# Varying a nanobody against an RpoH/Rpb5 domain protein

How does a binder grip a surface where hydrophobic side chains lie among charged ones and exposed backbone? Covering the oily parts pays off, but any polar group stripped of water needs a new partner. That is the problem facing this nanobody, whose target is the DNA-directed RNA polymerase subunit RpoH/Rpb5 C-terminal domain-containing protein.

Target: MIDVKKHFLVPECEIISEKEKEELFKKYGKSLKRYPKIFSTDPLVRAIGAKVGDIIKIYRKEPHLKKTKTIYYRVVVEAK

Starting nanobody: QVQLQESGGGLVQPGGSLRLSCAASGFISSDDVMIWVRQAPGEGREWVSSINLDGGPKYYADSVKGRFTIARDNVKNTLYLLMDSLKSDDTAVYYCARFRSRGRGRFSWGQGTQVTVSS

Backbone model:
């Protein structure tokens, strides 16, 4: 039987400042529906101590993009 | 700027206990989160436990809940990971990290300490 363990690998990320958050809202609007969400119970949120209302900026290396990191944003929302 | 140094790793039998320490030098604030991760050969850095320094909660990965305890000594600026009921699956290099949870958060990593659980 294959032993299936759930492991959370920590990505390169940061919680953006209030200034950067304001700049993001100026570019893309304040509607939270435009931002992908992450629950307060998510392992990433718990690992880095993010709080509801924080925006996490995640840097990911794309397999098809040499040396380039793609930026993803997630808005922390309350679970349920 | 912070520098982190782990210690307390070693060879232990299954079911045994270890206490890892992470001494921090440099600036640490109440906005920081202190984190333990581990890395087995050929794998990424698996999250183990976190403690918010603003008096907020402690969190544990499901694989270590009930066996590991994260603690902090604010006077000595030292983070601990108390590991009980160790299993072979816990074998890894354990790293502590500081993550700044407000503003432009960034990881600062320690050098790591080896934990080996073998009969």
């Amino acid at each position: 039987m294959i032993d299936v363990k759930k492991h959370f690998l920590v990505p390169e990320c940061e919680i953006i400042s209030e200034k950067e958050k304001e700049e993001l809202f100026k570019k893309y609007g304040k509607s939270l529906k435009r931002y992908p969400k992450i629950f307060s119970t998510d392992p990433l949120v718990r690992a880095i101590g993010a709080k509801v209302g924080d925006i996490i900026k995640i840097y990911r290396k794309e397999p098809h993009l040499k040396k380039t990191k793609t930026i993803y944003y997630r808005v922390v929302v309350e679970a349920k | 700027q912070v520098q982190l140094q782990e210690s307390g790793g070693g060879l232990v039998q299954p079911g045994g206990s270890l206490r890892l320490s992470c001494a921090a030098s440099g600036f640490i604030s109440s906005d920081d989160v202190m984190i333990w991760v581990r890395q087995a050969p050929g794998e990424g850095r698996e999250w183990v436990s976190s403690i918010n320094l603003d008096g907020g909660p402690k969190y544990y990965a499901d694989s270590v809940k009930g066996r590991f305890t994260i603690a902090r000594d604010n006077v000595k600026n030292t983070l601990y990971l108390l590991m009980d009921s160790l299993k072979s699956d816990d074998t890894a290099v354990y790293y502590c990290a500081r993550f700044r949870s407000r503003g432009r958060g960034r990881f600062s990593w320690g050098q790591g300490t080896q934990v080996t659980v073998s009969s």

The structures and binding effects here are a prediction model's plausible guesses, not measurements. Numbering runs sequentially along each chain, without an antibody scheme. Each design is made from and compared with the running best, initially the starting nanobody.

## Phe99 to Tyr

Q: The binder's CDR3 Phe99 rests against target Cys13, Glu14, Ile15 and Ile48. What does tyrosine do here?

A: It is predicted to weaken binding. No reliable pose emerges, but the added hydroxyl may be costly to bury.

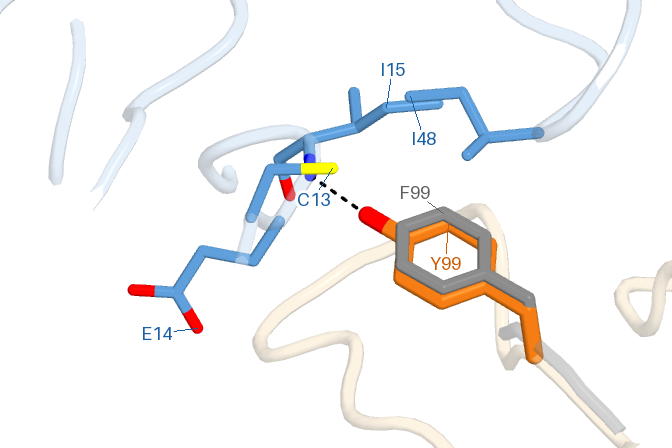
Phe99 to Tyr, with the old side chain gray, the new one orange, and target Cys13, Glu14, Ile15 and Ile48 blue. Dashes in these pictures mark polar contacts in a single prediction; the description keeps to bonds found in a majority of the models.

## Tyr59 to Asp

Q: In CDR2, Tyr59 leans on target Arg46. How does aspartate compare?

A: Predicted binding is about the same, so the running best stands. Asp59 forms a salt bridge with Arg46, and binder Tyr60 and Trp109 gain contacts, but binder Asp54 loses its bridge to target Lys51. These changes may cancel.

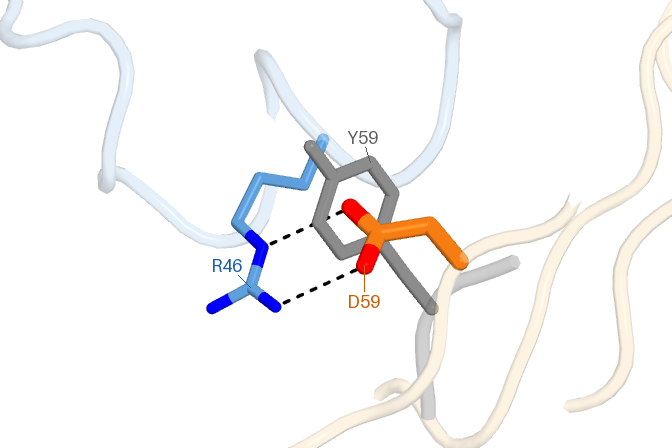
Tyr59 to Asp beside target Arg46.

## Ser50 to Val

Q: CDR2's Ser50 sits against target Ala47 and hydrogen-bonds to its backbone. What if it becomes valine?

A: The mutation is predicted to destabilize the complex greatly, and the pose is uncertain. Valine has no hydroxyl for that bond and may also crowd the site.

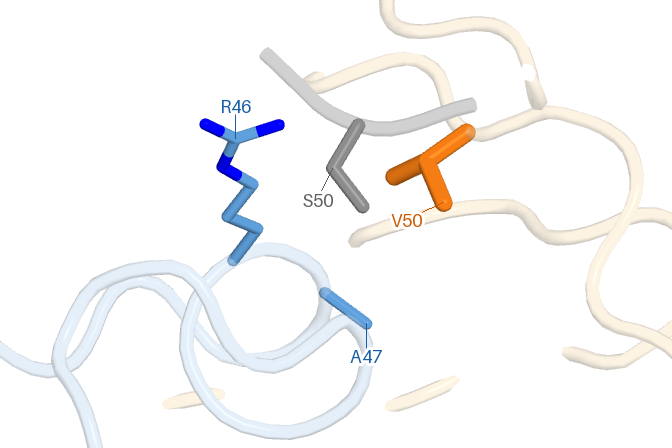
Ser50 to Val near target Arg46 and Ala47.

## Val33 to Leu and Phe107 to Tyr

Q: CDR1's Val33 touches target Ile48, while CDR3's Phe107 covers target Val10 and Ile48. How do leucine and tyrosine fare?

A: Together they are predicted to impair binding, with no dependable pose. Extra bulk around Ile48 could be responsible, though neither mutation is isolated.

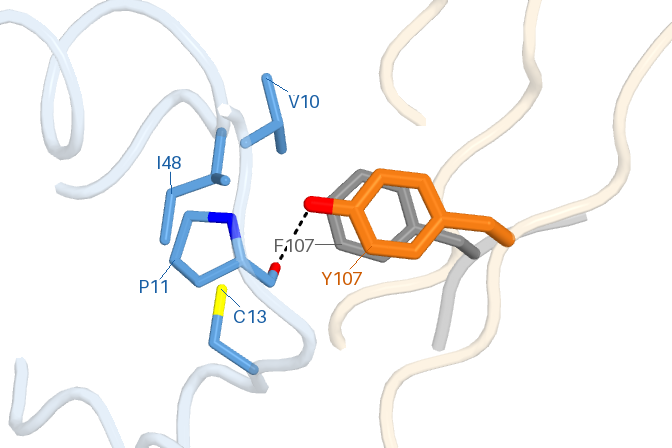
Phe107 to Tyr with target Val10, Pro11, Cys13 and Ile48.

## Ile35 to Phe

Q: Ile35 in CDR1 only grazes target Ala47. What happens with phenylalanine?

A: The modelled interface deteriorates sharply. The new contacts are uncertain, but there may be too little room for a rigid ring.

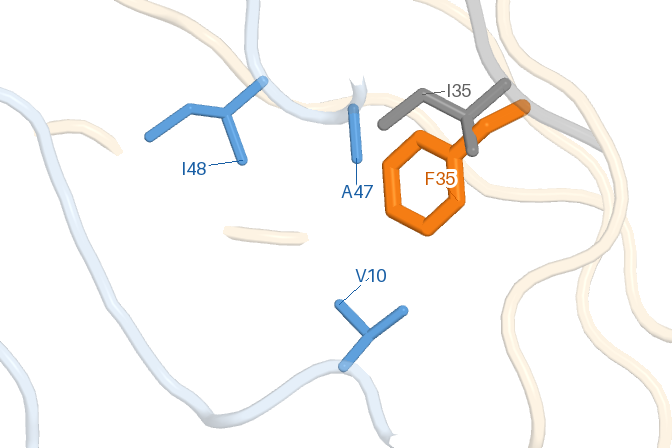
Ile35 to Phe with target Val10, Ala47 and Ile48.

## Ser50 to Gln

Q: Binder Ser50 bonds to the backbone of target Ala47. What does glutamine, also polar, do in its place?

A: It is predicted to weaken binding severely, leaving no clear pose. Its amide can form hydrogen bonds but probably reaches too far for so close a partner.

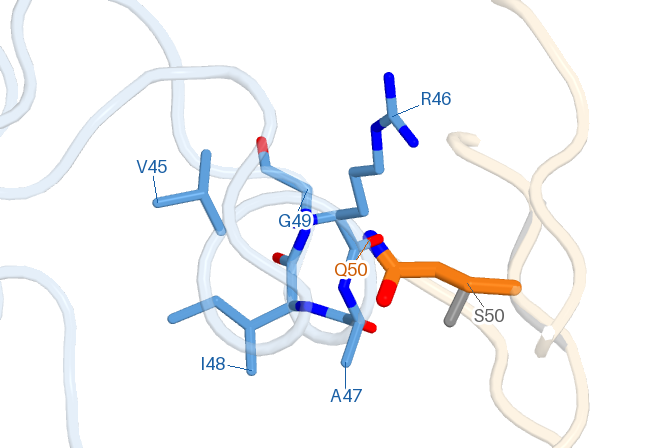
Ser50 to Gln, laid onto the earlier pose, with target Val45 through Gly49.

## Asn52 to Val

Q: CDR2's Asn52 brushes target Gly49 and Lys51. What comes of valine here?

A: The modelled interface improves, and this design becomes the running best. Val52 makes only glancing contact with Gly49, so the contacts do not explain the gain.

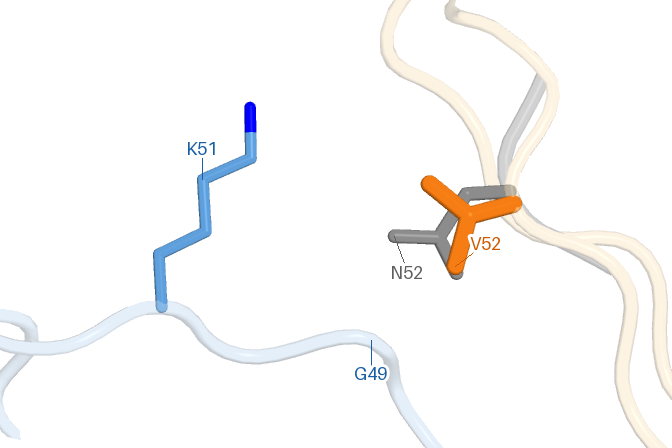
Asn52 to Val near target Gly49 and Lys51.

## Ser50 to Thr and Arg106 to Lys

Q: Binder Ser50 bonds to target Ala47, and CDR3's Arg106 skims target Glu14. How do their close relatives, threonine and lysine, compare?

A: The pair is predicted to impair binding greatly. Thr50 keeps serine's contacts, Lys106 has no steady partner, and binder Phe107 loses touch with target Cys13. Threonine's extra methyl may strain the fit, but lysine could also contribute.

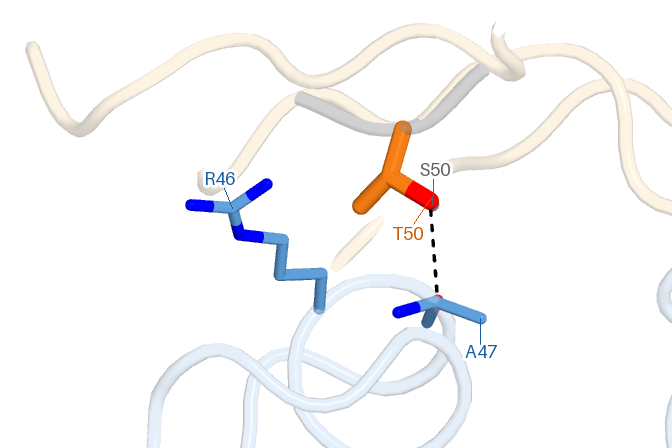
Ser50 to Thr beside target Arg46 and Ala47.

## Val33 to Asp

Q: Binder Val33 lies against target Ile48. What if it becomes aspartate?

A: This is predicted to destabilize the complex severely. No trustworthy pose results, but placing a charge against hydrophobic Ile48 is a likely cost.

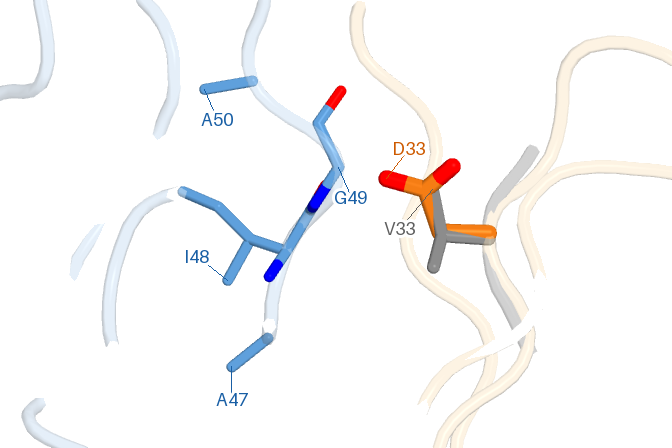
Val33 to Asp, laid onto the earlier pose, with target Ala47 through Ala50.

## Asp54 to Gln and Phe99 to Ser

Q: In the running best, CDR2's Asp54 has no steady contact, while binder Phe99 meets target Glu14, Ile15 and Ile48. What do glutamine and serine do?

A: The modelled interface deteriorates badly, and the pose is unresolved. Losing the ring's hydrophobic surface is a plausible cause, though the two effects cannot be separated.

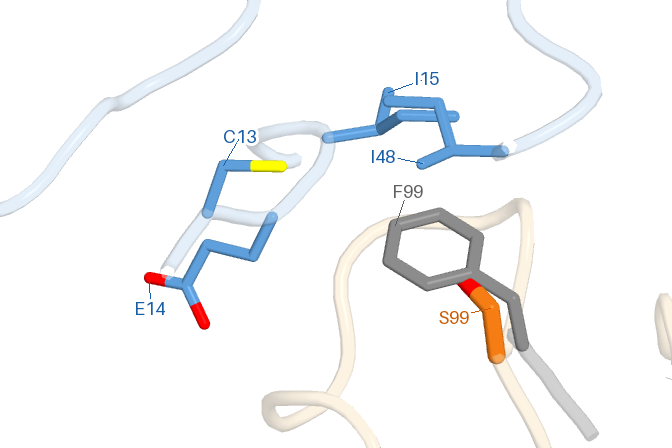
Phe99 to Ser with target Cys13, Glu14, Ile15 and Ile48.

## Ser50 to Ile and Phe107 to Leu

Q: Binder Ser50 bonds to target Ala47, and binder Phe107 contacts target Val10, Cys13 and Ile48. How do isoleucine and leucine fare?

A: They are predicted to weaken binding greatly, without a settled pose. Isoleucine may crowd Ala47, and leucine may cover less than the ring does.

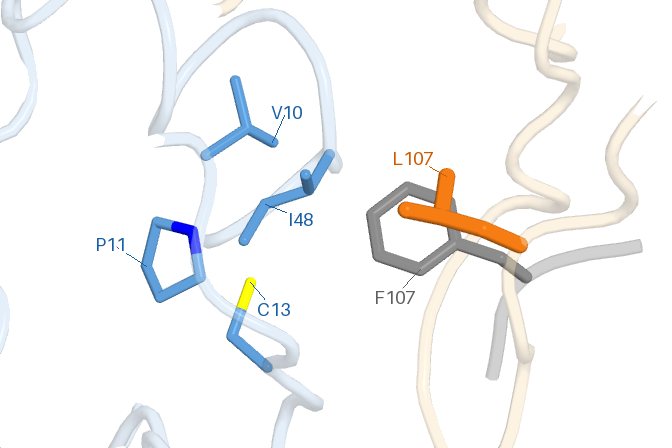
Phe107 to Leu with target Val10, Pro11, Cys13 and Ile48.

## Arg102 to Gly and Gly103 to Pro

Q: In CDR3, Arg102 has no consistent partner, and Gly103 lightly touches target Ile15, Ile16 and Ser17. What happens when they become glycine and proline?

A: The change is predicted to destabilize the complex strongly. The pose is uncertain, but both mutations alter backbone freedom and may reshape the loop.

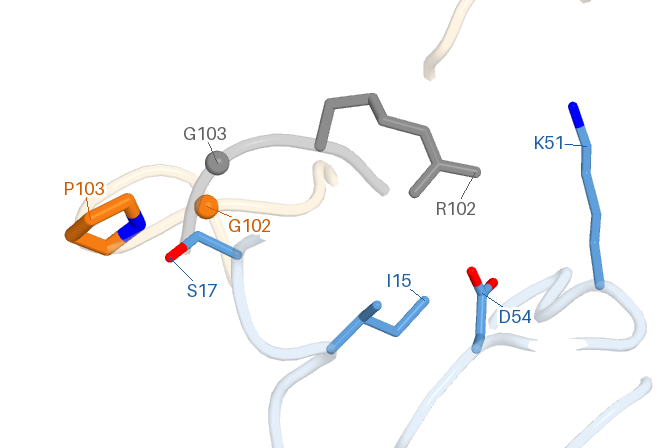
Arg102 to Gly and Gly103 to Pro, laid onto the earlier pose, with target Ile15, Ser17, Lys51 and Asp54.

## Val33 to Thr and Ser101 to Arg

Q: Binder Val33 contacts target Ile48, and CDR3's Ser101 grazes target Ile15. What comes of threonine and arginine?

A: They are predicted to strengthen binding, and both join the running best. Thr33 touches target Ile48 and Gly49 and hydrogen-bonds to the Ile48 backbone. Arg101 lies along target Lys51 and forms a salt bridge with target Asp54. Binder Lys65 also no longer sits near the like charge of target Arg46.

Threonine seems to add a bond while keeping valine's shape, and arginine has the length to reach an opposite charge. Either or both could supply the gain.

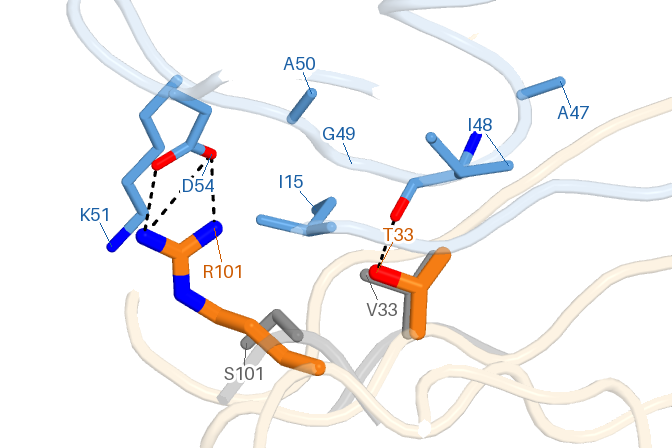
Val33 to Thr and Ser101 to Arg with target Ile48, Gly49, Lys51 and Asp54.

## Phe99 to Trp

Q: Binder Phe99 nestles among target Cys13, Glu14, Ile15 and Ile48. How does tryptophan compare?

A: It is predicted to impair binding severely. Trp99 keeps those neighbours, and binder Val52 and Tyr60 gain contacts. However, binder Arg45 loses its backbone bond to target Val10, and binder Trp47 and Thr33 lose packing against target Phe8 and Gly49, respectively. The larger ring may lever the binder out of alignment.

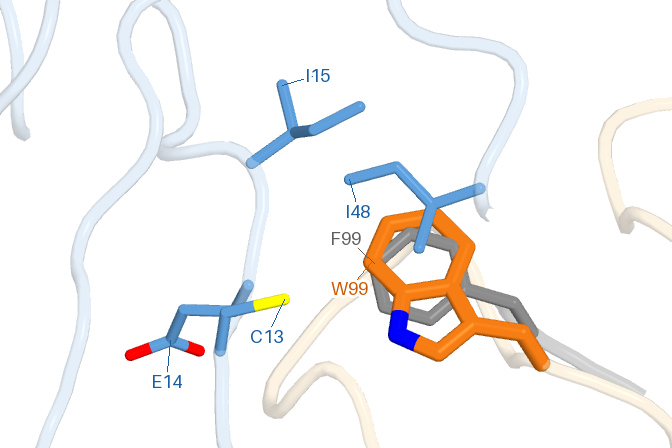
Phe99 to Trp with target Cys13, Glu14, Ile15 and Ile48.

## Thr33 to Tyr and Gly105 to Met

Q: Binder Thr33 engages target Ile48 and Gly49, while CDR3's Gly105 brushes target Cys13 and Glu14. What do tyrosine and methionine do?

A: The modelled interface deteriorates greatly, with no reliable pose. Both add considerable bulk, and either may obstruct a close approach.

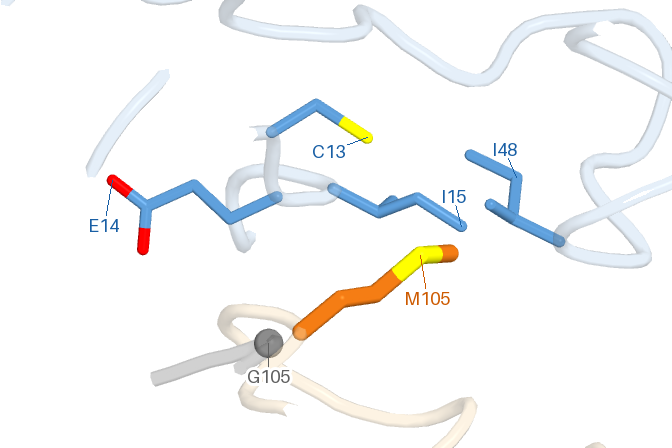
Gly105 to Met, laid onto the earlier pose, with target Cys13, Glu14, Ile15 and Ile48.

## Arg106 to Ser

Q: CDR3's Arg106 makes no lasting target contact in the running best. What if it becomes serine?

A: The mutation is predicted to improve binding and is carried forward. Ser106 hydrogen-bonds to the backbone of target Cys13 and rests against target Glu14. A short polar side chain appears to suit this strand, even though binder Lys65 is again near target Arg46.

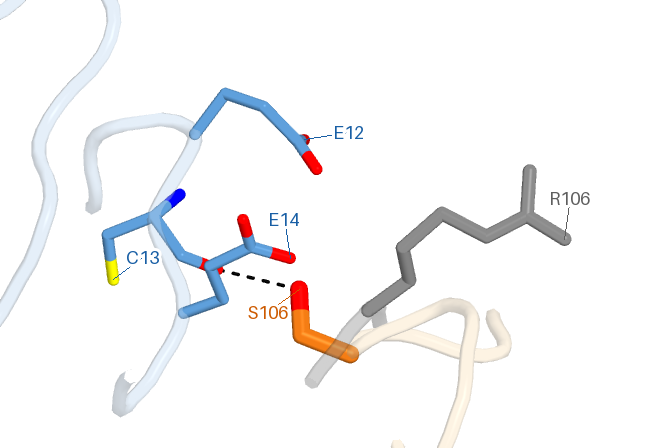
Arg106 to Ser beside target Glu12, Cys13 and Glu14.

## Phe99 to Trp with Ser106 present

Q: Binder Phe99 still contacts target Cys13, Glu14, Ile15 and Ile48. How does tryptophan fare in this background?

A: Again it is predicted to destabilize the complex greatly. Trp99 retains those partners, but the pose shifts. Binder Val37 and Val52 gain contacts, while binder Arg45, Glu46 and Thr33 lose theirs with target Val10, His7 and Gly49, respectively. The repeated loss of the Val10 backbone bond suggests that extra bulk here displaces the framework.

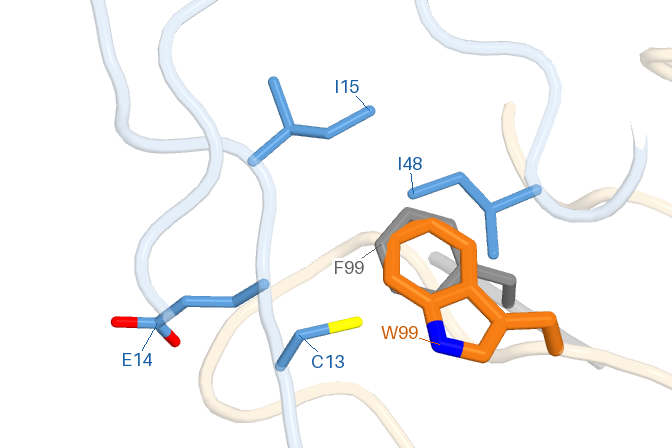
Phe99 to Trp among target Cys13, Glu14, Ile15 and Ile48.

## What this target wants

The best design overall carries Val33 to Thr, Asn52 to Val, Ser101 to Arg and Arg106 to Ser. It is predicted to bind far better than the start, through a confidently modelled interface.

Final nanobody: QVQLQESGGGLVQPGGSLRLSCAASGFISSDDTMIWVRQAPGEGREWVSSIVLDGGPKYYADSVKGRFTIARDNVKNTLYLLMDSLKSDDTAVYYCARFRRRGRGSFSWGQGTQVTVSS

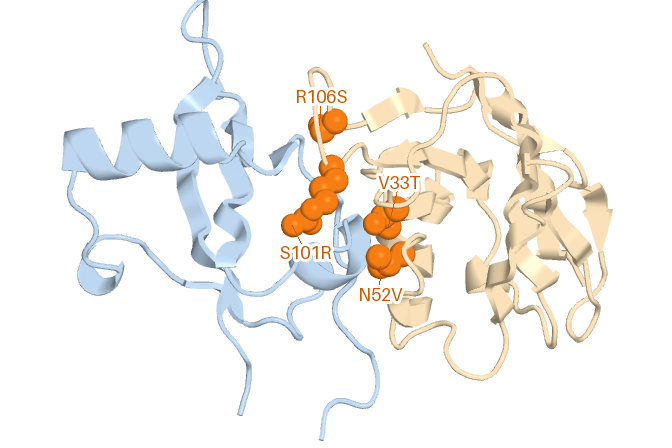
The final complex, with the target pale blue, the binder pale orange, and side chains that differ from the start as orange spheres.

The predictions favor a hydrophobic center, with binder Phe99 and Phe107 covering target Val10, Cys13, Ile15 and Ile48. Around it, small hydroxyl side chains at binder positions 33, 50 and 106 bond to the target's backbone. Binder Arg101 supplies a salt bridge, and valine is preferred to asparagine at 52. In the framework, Arg45 and Trp47 pair backbone to backbone with target Val10 and Phe8, while Glu46 bonds to target His7.

The predictions argue against tyrosine or tryptophan at binder position 99, phenylalanine at 35, aspartate at 33 and larger side chains at 50. Paired mutations also suggest caution about enlarging 33 or 105, replacing Phe107, or altering the loop backbone at 102 and 103.